# A minibinder against aspartate/glutamate leucyltransferase

The starting design was a 72-residue minibinder that laid a strand and two helices against the aspartate/glutamate leucyltransferase of Alphaproteobacteria. All structures and binding changes described here were computed, and none was measured.

Target sequence: MRHNPLHVGRFFFATPLLPCPYLPDRNERRVVSELVGRNANDHNSALTLAGYRRSHSIVYAPACPDCDACAALRIKVADFDWKRSWRRTMNANRDLTVTETGPTATSEQFELFAGYQSSRHAGGDMAKMNYFDYSSLVEDTPVDSYVTEFRDAGELVAVCLADRLRDGLSAVYSFFDPGGGRRSLGTLMILRLVEQAQARKLDHVYLGFWISGCAKMSYKSRFRPIETFTPEGWRLR

Starting design: MKRKVKAGPLFPDLEMEVDDDKLVVYFREGDEEVILYPPPGVSDEEILRKFRRFLELTAKLFPVLKKFKIKQ

In silico complex, binder last:
């Protein structure tokens, strides 16, 4: 039976309609709830199963009135297809030191974040964030979050913020040295999440939302097998 | 049954409409609308407090919500 969090003593808000930032001539709306209290971890796990994503102390999911293109996406870890290109990416990065820490922001992380944002998303809202805004993104979490740092001979080259869930790991936000092209650092971080989940015998790696018809997000569907969240539950894609 | 509720002096331009049968509350100001889905058994005062909290938490993520005016 699928858990339905709508009546577990919680408030849910639907935002006003806005033009969709991803698909032309569409309107977007989000349903939002606050993660608060001693049960925040359990609620984050339940709401992620129900197609929500976390940012700071809130979770949100699509509630677009005339569009079903946007869906939560997860990788099925037990059946993950370690194809040749994925194994090549892992082997090419064996020289990186990978460490897990608590959800603690550092100025070194912020310098990498700022470089990533200016290179890939210049003019966007995140490109305008100062260190305090960045530290809030990482540290203002009411749930079991962690940071994975990737270092090349001591130099920080990639960071992934993730949540530990009952059934898996959820990628909340990630960024990397845009000059590390041969390393495929964006791909590497997803592969490492799968590896972390396998080591913990977890079922899923959640990658936020996938939007059919949006080329920017098409890379997420390459990490097979995947499921997307539908009104009838999670379905293989 | 739908009913209109006075939102009080902190929200001078806000319309609040409660549908007790559907457990839904509509907050409207100008052309903008936020819909709240409360749990059963909460007071109108708690609903307003949660609406204020919602605006505070989400203004950076959803800038359109800054159009709702809270009197300082």
């Amino acid at each position: 039976m699928r858990h339905n969090p709508l009546h577990v003593g919680r408030f849910f808000f639907a935002t006003p309609l806005l033009p969709c930032p991803y698909l032309p001539d569409r309107n977007e709306r989000r349903v939002v709830s606050e993660l608060v209290g001693r049960n925040a971890n359990d609620h984050n796990s339940a709401l992620t199963l129900a197609g929500y994503r976390r940012s700071h102390s809130i979770v949100y999911a699509p509630a677009c009135p005339d569009c079903d293109a946007c869906a939560a996406l997860r990788i099925k870890v037990a059946d993950f297809d370690w194809k040749r290109s994925w194994r090549r990416t892992m082997n090419a990065n064996r020289d990186l030191t990978v460490t897990e820490t608590g959800p603690t922001a550092t100025s070194e992380q912020f310098e990498l974040f700022a470089g990533y944002q200016s290179s890939r998303h210049a003019g966007g809202d995140m490109a305008k964030m100062n260190y305090f805004d960045y530290s809030s993104l990482v540290e203002d979490t009411p749930v079991d979050s962690y940071v994975t740092e990737f270092r090349d001979a001591g130099e920080l080259v990639a960071v992934c913020l993730a949540d530990r869930l009952r059934d898996g790991l959820s990628a909340v936000y990630s960024f990397f040295d845009p000059g590390g092209g041969r390393r495929s650092l964006g791909t590497l971080m997803i592969l490492r999440l799968v590896e972390q989940a396998q080591a913990r015998k977890l079922d899923h790696v959640y990658l936020g939302f996938w939007i059919s018809g949006c080329a920017k997000m098409s890379y997420k569907s390459r990490f097979r097998p995947i499921e997307t969240f539908t009104p009838e539950g999670w379905r293989l894609r | 049954m739908k009913r209109k509720v006075k939102a009080g002096p902190l929200f001078p331009d806000l319309e609040m409409e409660v549908d007790d049968d559907k457990l839904v509350v509509y907050f409207r100001e100008g052309d903008e609308e936020v819909i709240l889905y409360p749990p059963p058994g909460v007071s109108d005062e708690e609903i307003l407090r949660k609406f204020r909290r919602f605006l505070e938490l989400t203004a950076k993520l959803f800038p359109v919500l800054k159009k709702f005016k809270i009197k300082q």

The binder's third strand paired with a target strand, its Ile35 and Tyr37 making backbone hydrogen bonds to target Ala14 and Phe12. Binder Leu36, Pro38 and Pro39 gathered around target Phe11. The first helix covered target Phe11, Phe13, Val32 and Ile58, and its Arg53 formed a salt bridge with target Glu34. Beyond it, binder Phe62 lay on target Thr15, Arg30 and Val32, and the second helix met target Pro16 and Leu18.

Each mutant was made from the best design so far, called the template, and compared with it. All mutations were in the binder.

## 1. Glu33Asn and Phe62Arg

Glu33, in the third strand, only grazed target Ala14, Thr15 and Pro16, while the loop residue Phe62 rested on target Thr15, Arg30 and Val32. With both replaced, predicted affinity was far lower. Arg62 made a salt bridge with target Glu28 and a hydrogen bond to the backbone of target Pro19, but left Thr15 and Val32 and sat near the like charge of Arg30. Asn33 kept the same faint contacts. Trading aromatic packing for charge may have hurt, but this pair could not separate the two mutations.

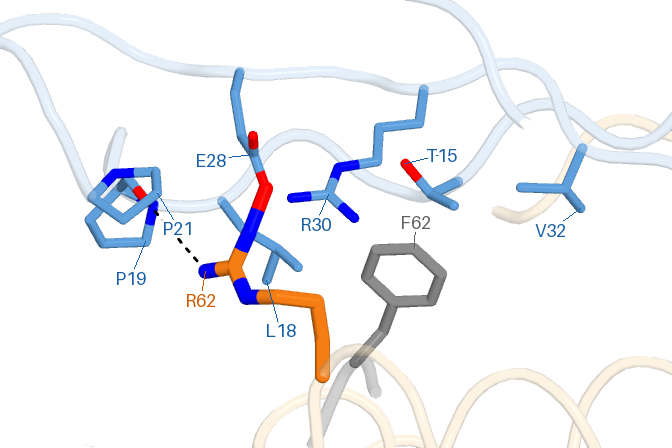
Phe62Arg, with the old side chain in gray, the new one in orange, and target residues including Thr15, Glu28, Arg30 and Val32 in blue. In every panel, a dashed line is a polar contact in that particular model; the discussion ignores those that don't recur across predictions.

## 2. Leu36Ile

Leu36, in the third strand, lay against target Phe11 and Phe13. Substituting its isomer left predicted affinity about the same, and the template was retained. Ile36 touched both rings too, suggesting that the position of the branch mattered little.

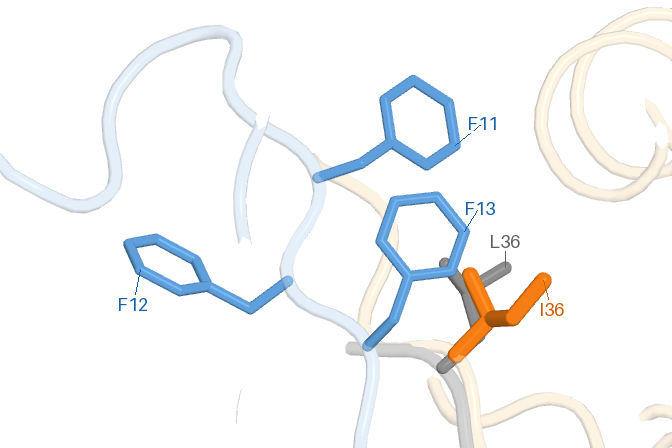
Leu36Ile beside target Phe11, Phe12 and Phe13.

## 3. Thr58Ile

Binder Thr58, in the first helix, lightly brushed target Val32 and Ile58. The isoleucine mutant was a far poorer predicted binder. It could not be placed reliably on the target, so its contacts were unknown. Possibly the larger side chain did not fit where the helix approached the target.

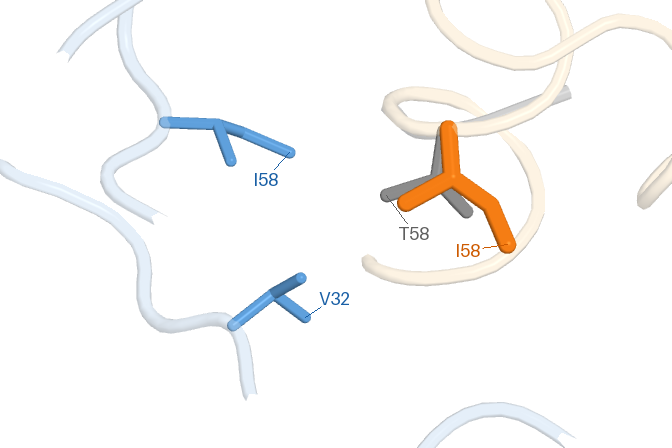
Binder mutation Thr58Ile with target Val32 and Ile58.

## 4. Lys6Asp

Lys6 sat in a loop with no lasting contact with the target. With aspartate there, the modelled interaction got stronger, and this mutant became the template. Asp6 made no steady contact either, so contacts did not explain the gain. Reversing the charge may have acted through longer-range electrostatics or the binder's own fold.

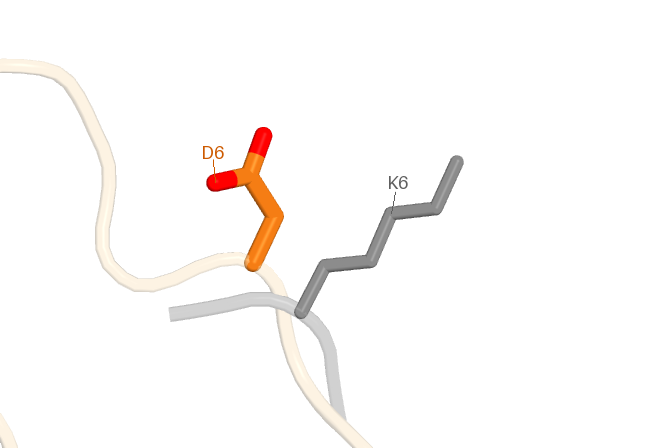
Lys6Asp, with no target residue near enough to show.

## 5. Tyr37Phe

In the new template, Tyr37 of the third strand touched target His3 and Phe12 and shared a backbone hydrogen bond with the latter. Removing its hydroxyl made no appreciable difference to predicted affinity, and tyrosine stayed. Phe37 lost His3 but kept both interactions with Phe12, while binder Val34 reached target Phe13. The hydroxyl therefore seemed dispensable.

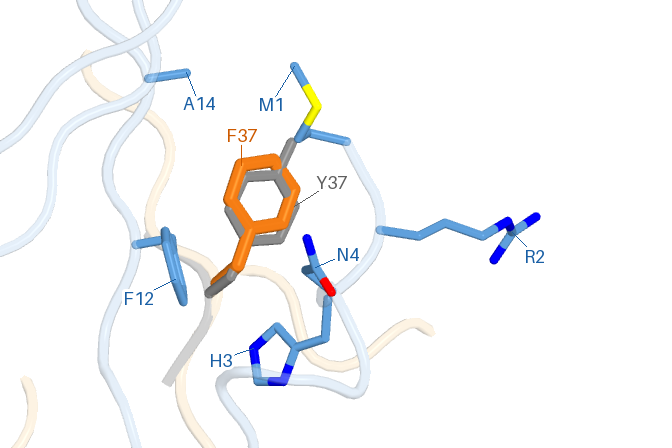
Tyr37Phe near target His3, Phe12 and Ala14.

## 6. Glu33Asn

Glu33, which skimmed target Ala14, Thr15 and Pro16, was now changed alone. The modelled interface deteriorated sharply. Asn33 skimmed the same residues and binder Phe51 gained contact with target Phe13, neither of which accounted for the loss. The negative charge may have mattered, given nearby target Arg29. This mutation could also have caused much of the first mutant's decline, leaving the effect of Phe62Arg uncertain.

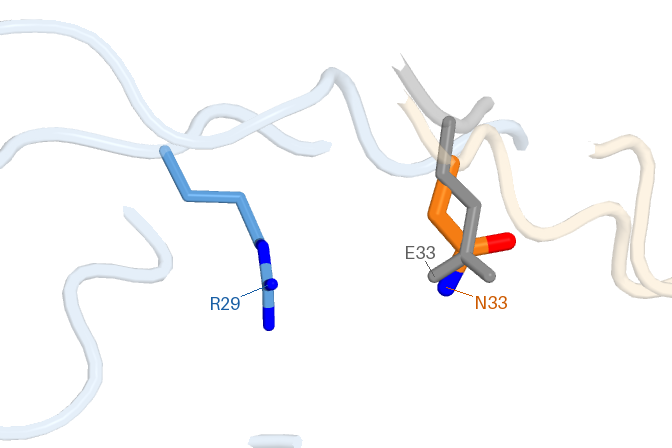
Glu33Asn next to target Arg29.

## 7. Leu36Gly

This mutation removed the strand side chain that lay on target Phe11 and Phe13. Predicted affinity was far higher, and Gly36 joined Asp6 in the template. Glycine itself hardly met the target, but binder Phe27 and Val34 now reached target Phe13. Binder Ile47 came onto target Phe11 as binder Val42 and Glu46 left it. Leucine, and isoleucine likewise, had probably filled space that the target's rings could use to settle deeper into the binder.

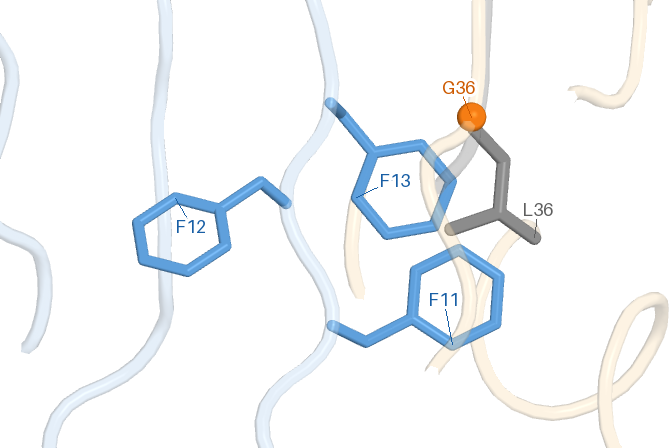
Leu36Gly facing target Phe11, Phe12 and Phe13.

## 8. Ile35Thr and Pro38Ile

Ile35 paired through its backbone with target Ala14, and Pro38, just past the third strand, leaned on target Phe11. The double mutant was an equivalent predicted binder and was not kept. Both interactions survived. Binder Val42 and Glu46 returned to target Phe11, while binder Phe27 left target Phe13. Threonine suits strands, which may explain why the pairing held.

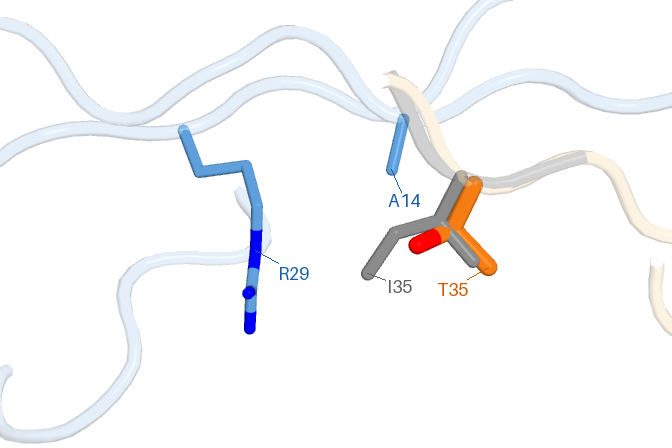
Ile35Thr with target Ala14 and Arg29.

## 9. Glu56Arg and Thr58Ser

Both positions lay in the first helix, where Glu56 had no stable target partner and Thr58 now pressed on target Ile58. The modelled interface improved, and both mutations were carried forward. Arg56 found no partner either, and Ser58 only grazed target Val32 and Ile58. Binder Leu61 moved from target Ile58 to Tyr60, which binder Phe62 also reached. A smaller residue at binder position 58 may have let the helix settle, consistent with Thr58Ile, but neither mutation was tested alone.

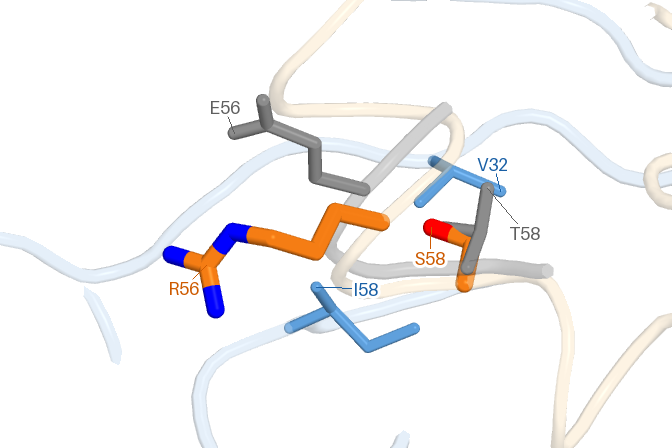
Thr58Ser and Glu56Arg, shown with target Val32 and Ile58.

## 10. Glu32Lys

Glu32, in the third strand, rested against target Pro16. Reversing its charge left the modelled interaction about as strong as before, so the template stood. Lys32 had no persistent target contact, implying that this touch on the proline contributed little.

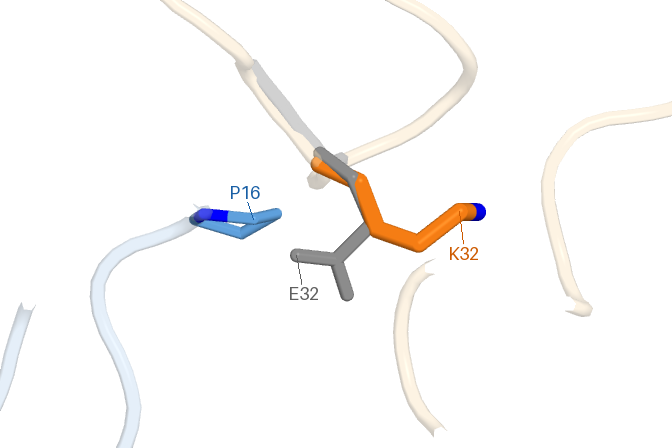
Glu32Lys near target Pro16.

## 11. Glu33Asp

Glu33, still in marginal contact with target Ala14, Thr15 and Pro16, was shortened by one carbon. The change was expected to reduce affinity. Asp33 formed a salt bridge with target Arg29, while binder Glu32 lost target Pro16. The setback was milder than with asparagine, although on a different template, which suggested that both charge and length mattered. A new salt bridge was no guarantee of a gain.

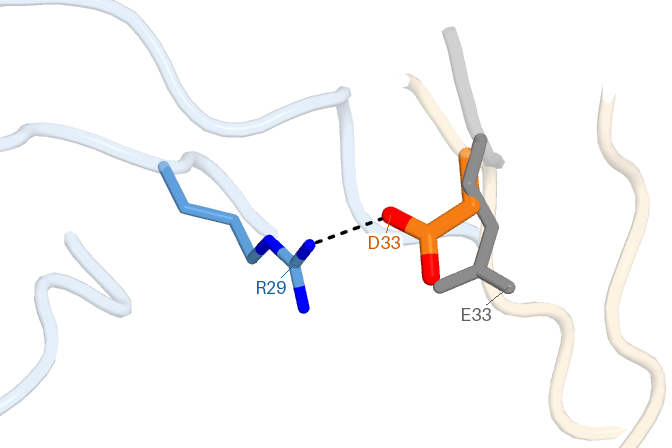
Glu33Asp beside target Arg29.

## 12. Tyr37Phe and Pro39Tyr

Tyr37 paired with and lay against target Phe12, and the loop residue Pro39 covered target Gly9, Arg10 and Phe11. Predicted affinity was essentially unchanged, and neither mutation was adopted. Phe37 kept its interactions and added target Ala14, whereas Tyr39 held Gly9 and Arg10 but lost Phe11. These shifts may have been minor or may have cancelled out.

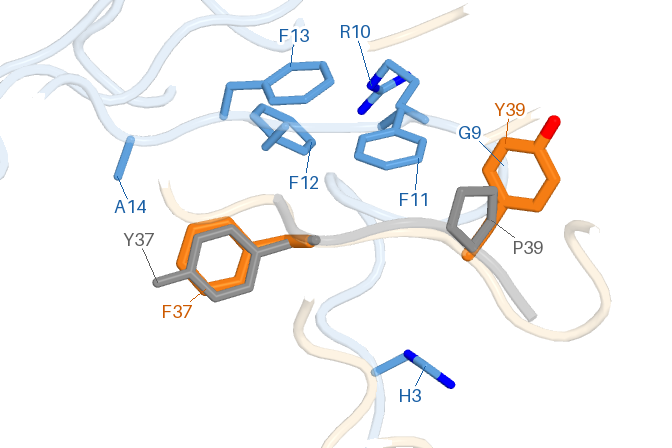
Tyr37Phe and Pro39Tyr with target His3 and the stretch from Gly9 to Ala14.

## 13. Pro38Leu

Pro38 bordered target Phe11 from the loop. Leucine gave neither a better nor a poorer predicted binder, and proline remained. Leu38 still met Phe11, as did binder Val42 and Glu46 once more, but binder Ile47 left that ring and binder Phe27 left target Phe13. As with isoleucine, another nonpolar residue apparently supported a comparable arrangement.

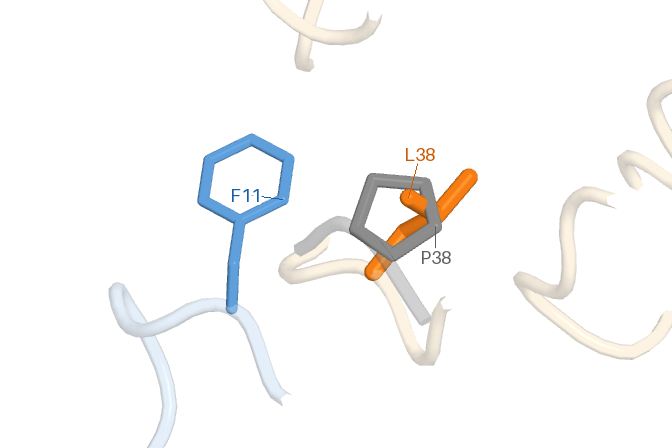
Pro38Leu against target Phe11.

## 14. Glu32Ile

Glu32, lying on target Pro16, was exchanged for a branched hydrophobic residue. The modelled interaction held steady, and the template did not change. Ile32 kept the proline contact. With acidic, basic and nonpolar residues faring alike, this position appeared permissive.

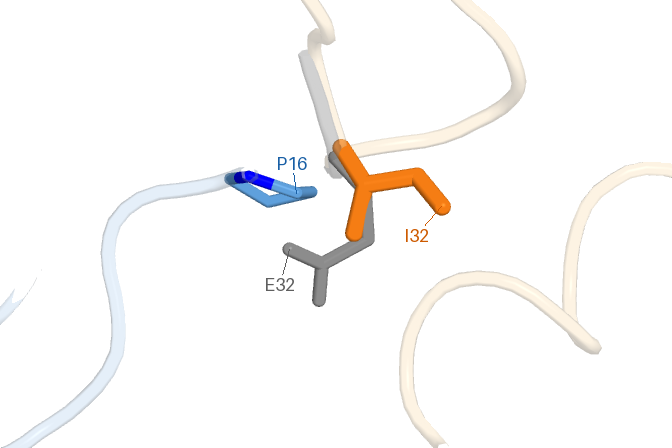
Glu32Ile alongside target Pro16.

## 15. Ile47Leu and Phe68Arg

Ile47, in the first helix, contacted target Phe11, while Phe68, in the last loop, scarcely reached target Pro16. Together the mutations were expected to reduce affinity greatly. Leu47 still touched Phe11, and Arg68 had no steady partner. Binder Lys60 traded a salt bridge with target Asp133 for contact with target His56, and binder Phe62 and Val64 lost target Tyr60 and Pro16, respectively. Such scattered changes hinted at disturbed packing within the binder, which either mutation might have caused.

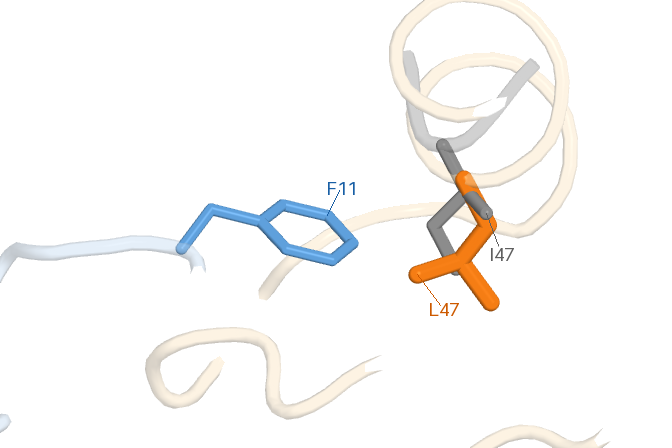
Ile47Leu next to target Phe11.

## 16. Val34Phe

Val34, in the third strand, touched target Phe13 and Pro16. With phenylalanine in its place, the modelled interaction got much weaker. Phe34 lay on target Thr15 and Pro16, and both it and binder Phe27 lost target Phe13. Binder Phe62 lost target Thr15, and the salt bridge from binder Lys60 disappeared. The ring was probably too bulky and displaced its neighbours.

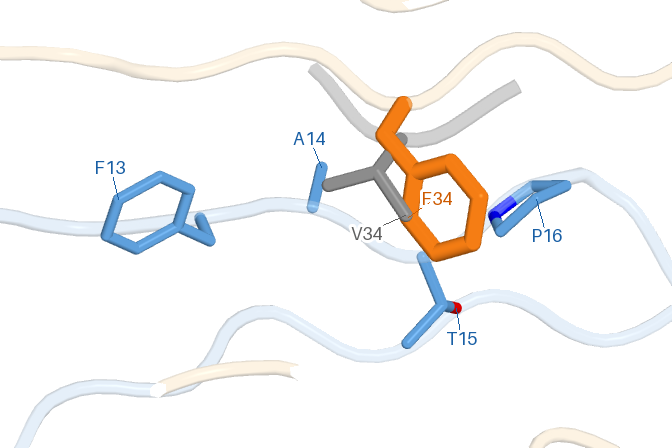
Val34Phe with target Phe13, Ala14, Thr15 and Pro16.

## 17. Pro39Val and Phe62Thr

In separate loops, Pro39 covered target Gly9, Arg10 and Phe11, and Phe62 spanned target Thr15, Arg30, Val32 and Tyr60. This mutant was a poorer predicted binder. Val39 lost Phe11, and Thr62 retained only Thr15. Because Pro39Tyr had given up the same contact in a neutral mutant, removing the Phe62 ring seemed the likelier cause, though it was not isolated.

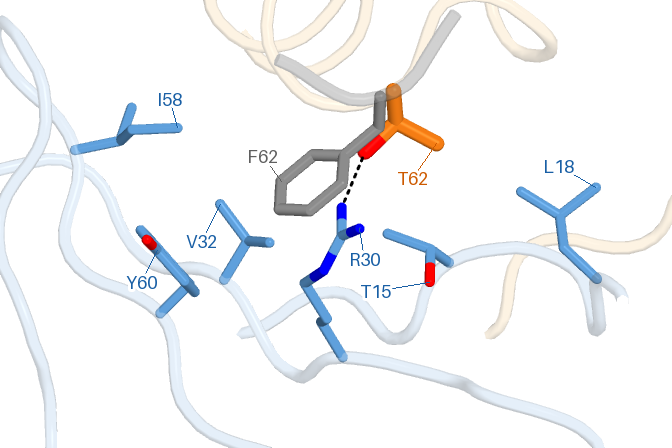
Phe62Thr among target Thr15, Arg30, Val32 and Tyr60.

## 18. Phe27Trp

Phe27, in the second strand, had met target Phe13 since Leu36Gly. Enlarging it to tryptophan made predicted affinity far lower. Trp27 had no stable target contact and the binder shifted, with its Glu32 and Arg53 losing their packing against target Pro16 and Glu34, respectively. The larger ring presumably did not fit the space around target Phe13.

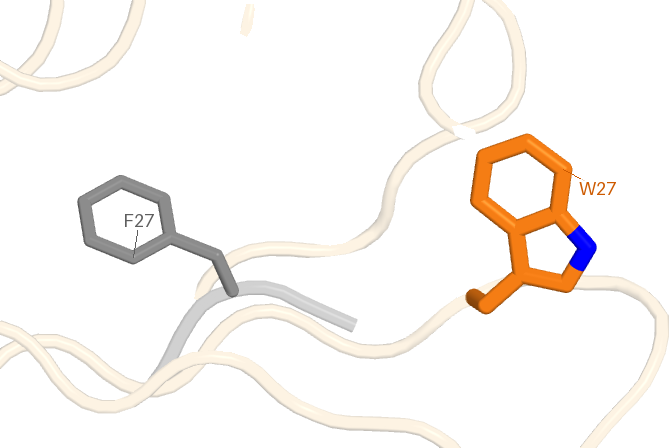
Phe27Trp, with the template laid onto the mutant's pose and no target residue near enough to show.

## The final design and what the predictions favored

The best design was mutant 9, carrying Lys6Asp, Leu36Gly, Glu56Arg and Thr58Ser. Its predicted affinity was far higher than that of the starting design, and its interface was modelled with confidence.

Final design: MKRKVDAGPLFPDLEMEVDDDKLVVYFREGDEEVIGYPPPGVSDEEILRKFRRFLRLSAKLFPVLKKFKIKQ

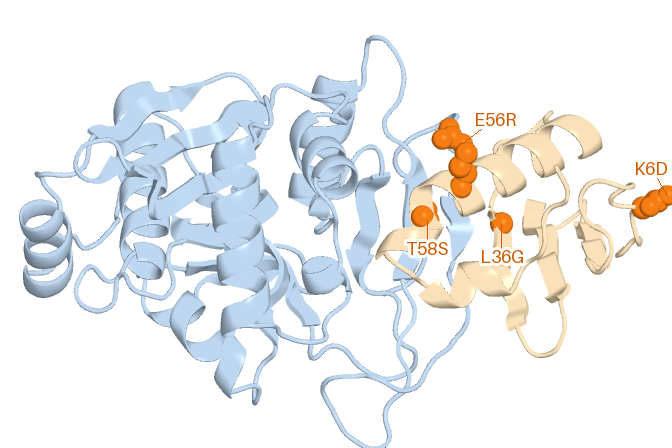
The final complex, with the target in pale blue, the binder in pale orange and side chains that differ from the start as orange spheres.

The predictions favored a binder that paired its backbone at positions 35 and 37 with target Ala14 and Phe12 while leaving room for target Phe11 and Phe13. Glycine at binder position 36 appeared to supply that room, with binder Phe27, Val34, Ile47, Phe51 and Phe54 providing nonpolar packing. Farther along, the favored binder had a small residue at 58, leucines at 57 and 61, and an aromatic ring at 62, although the evidence for serine at 58 and the ring at 62 came from double mutants. Its Arg53 and Lys60 formed salt bridges with target Glu34 and Asp133, but neither was varied. Binder Glu33 and Asp6 were preferred despite little or no direct contact.

Binder positions 32, 35 and 37 to 39 accepted the substitutions tried without predicted benefit. The predictions argued against adding bulk at binder positions 27, 34 or 58, shortening or neutralizing Glu33, combining Ile47Leu with Phe68Arg and, less certainly, replacing Phe62 with a polar or charged residue.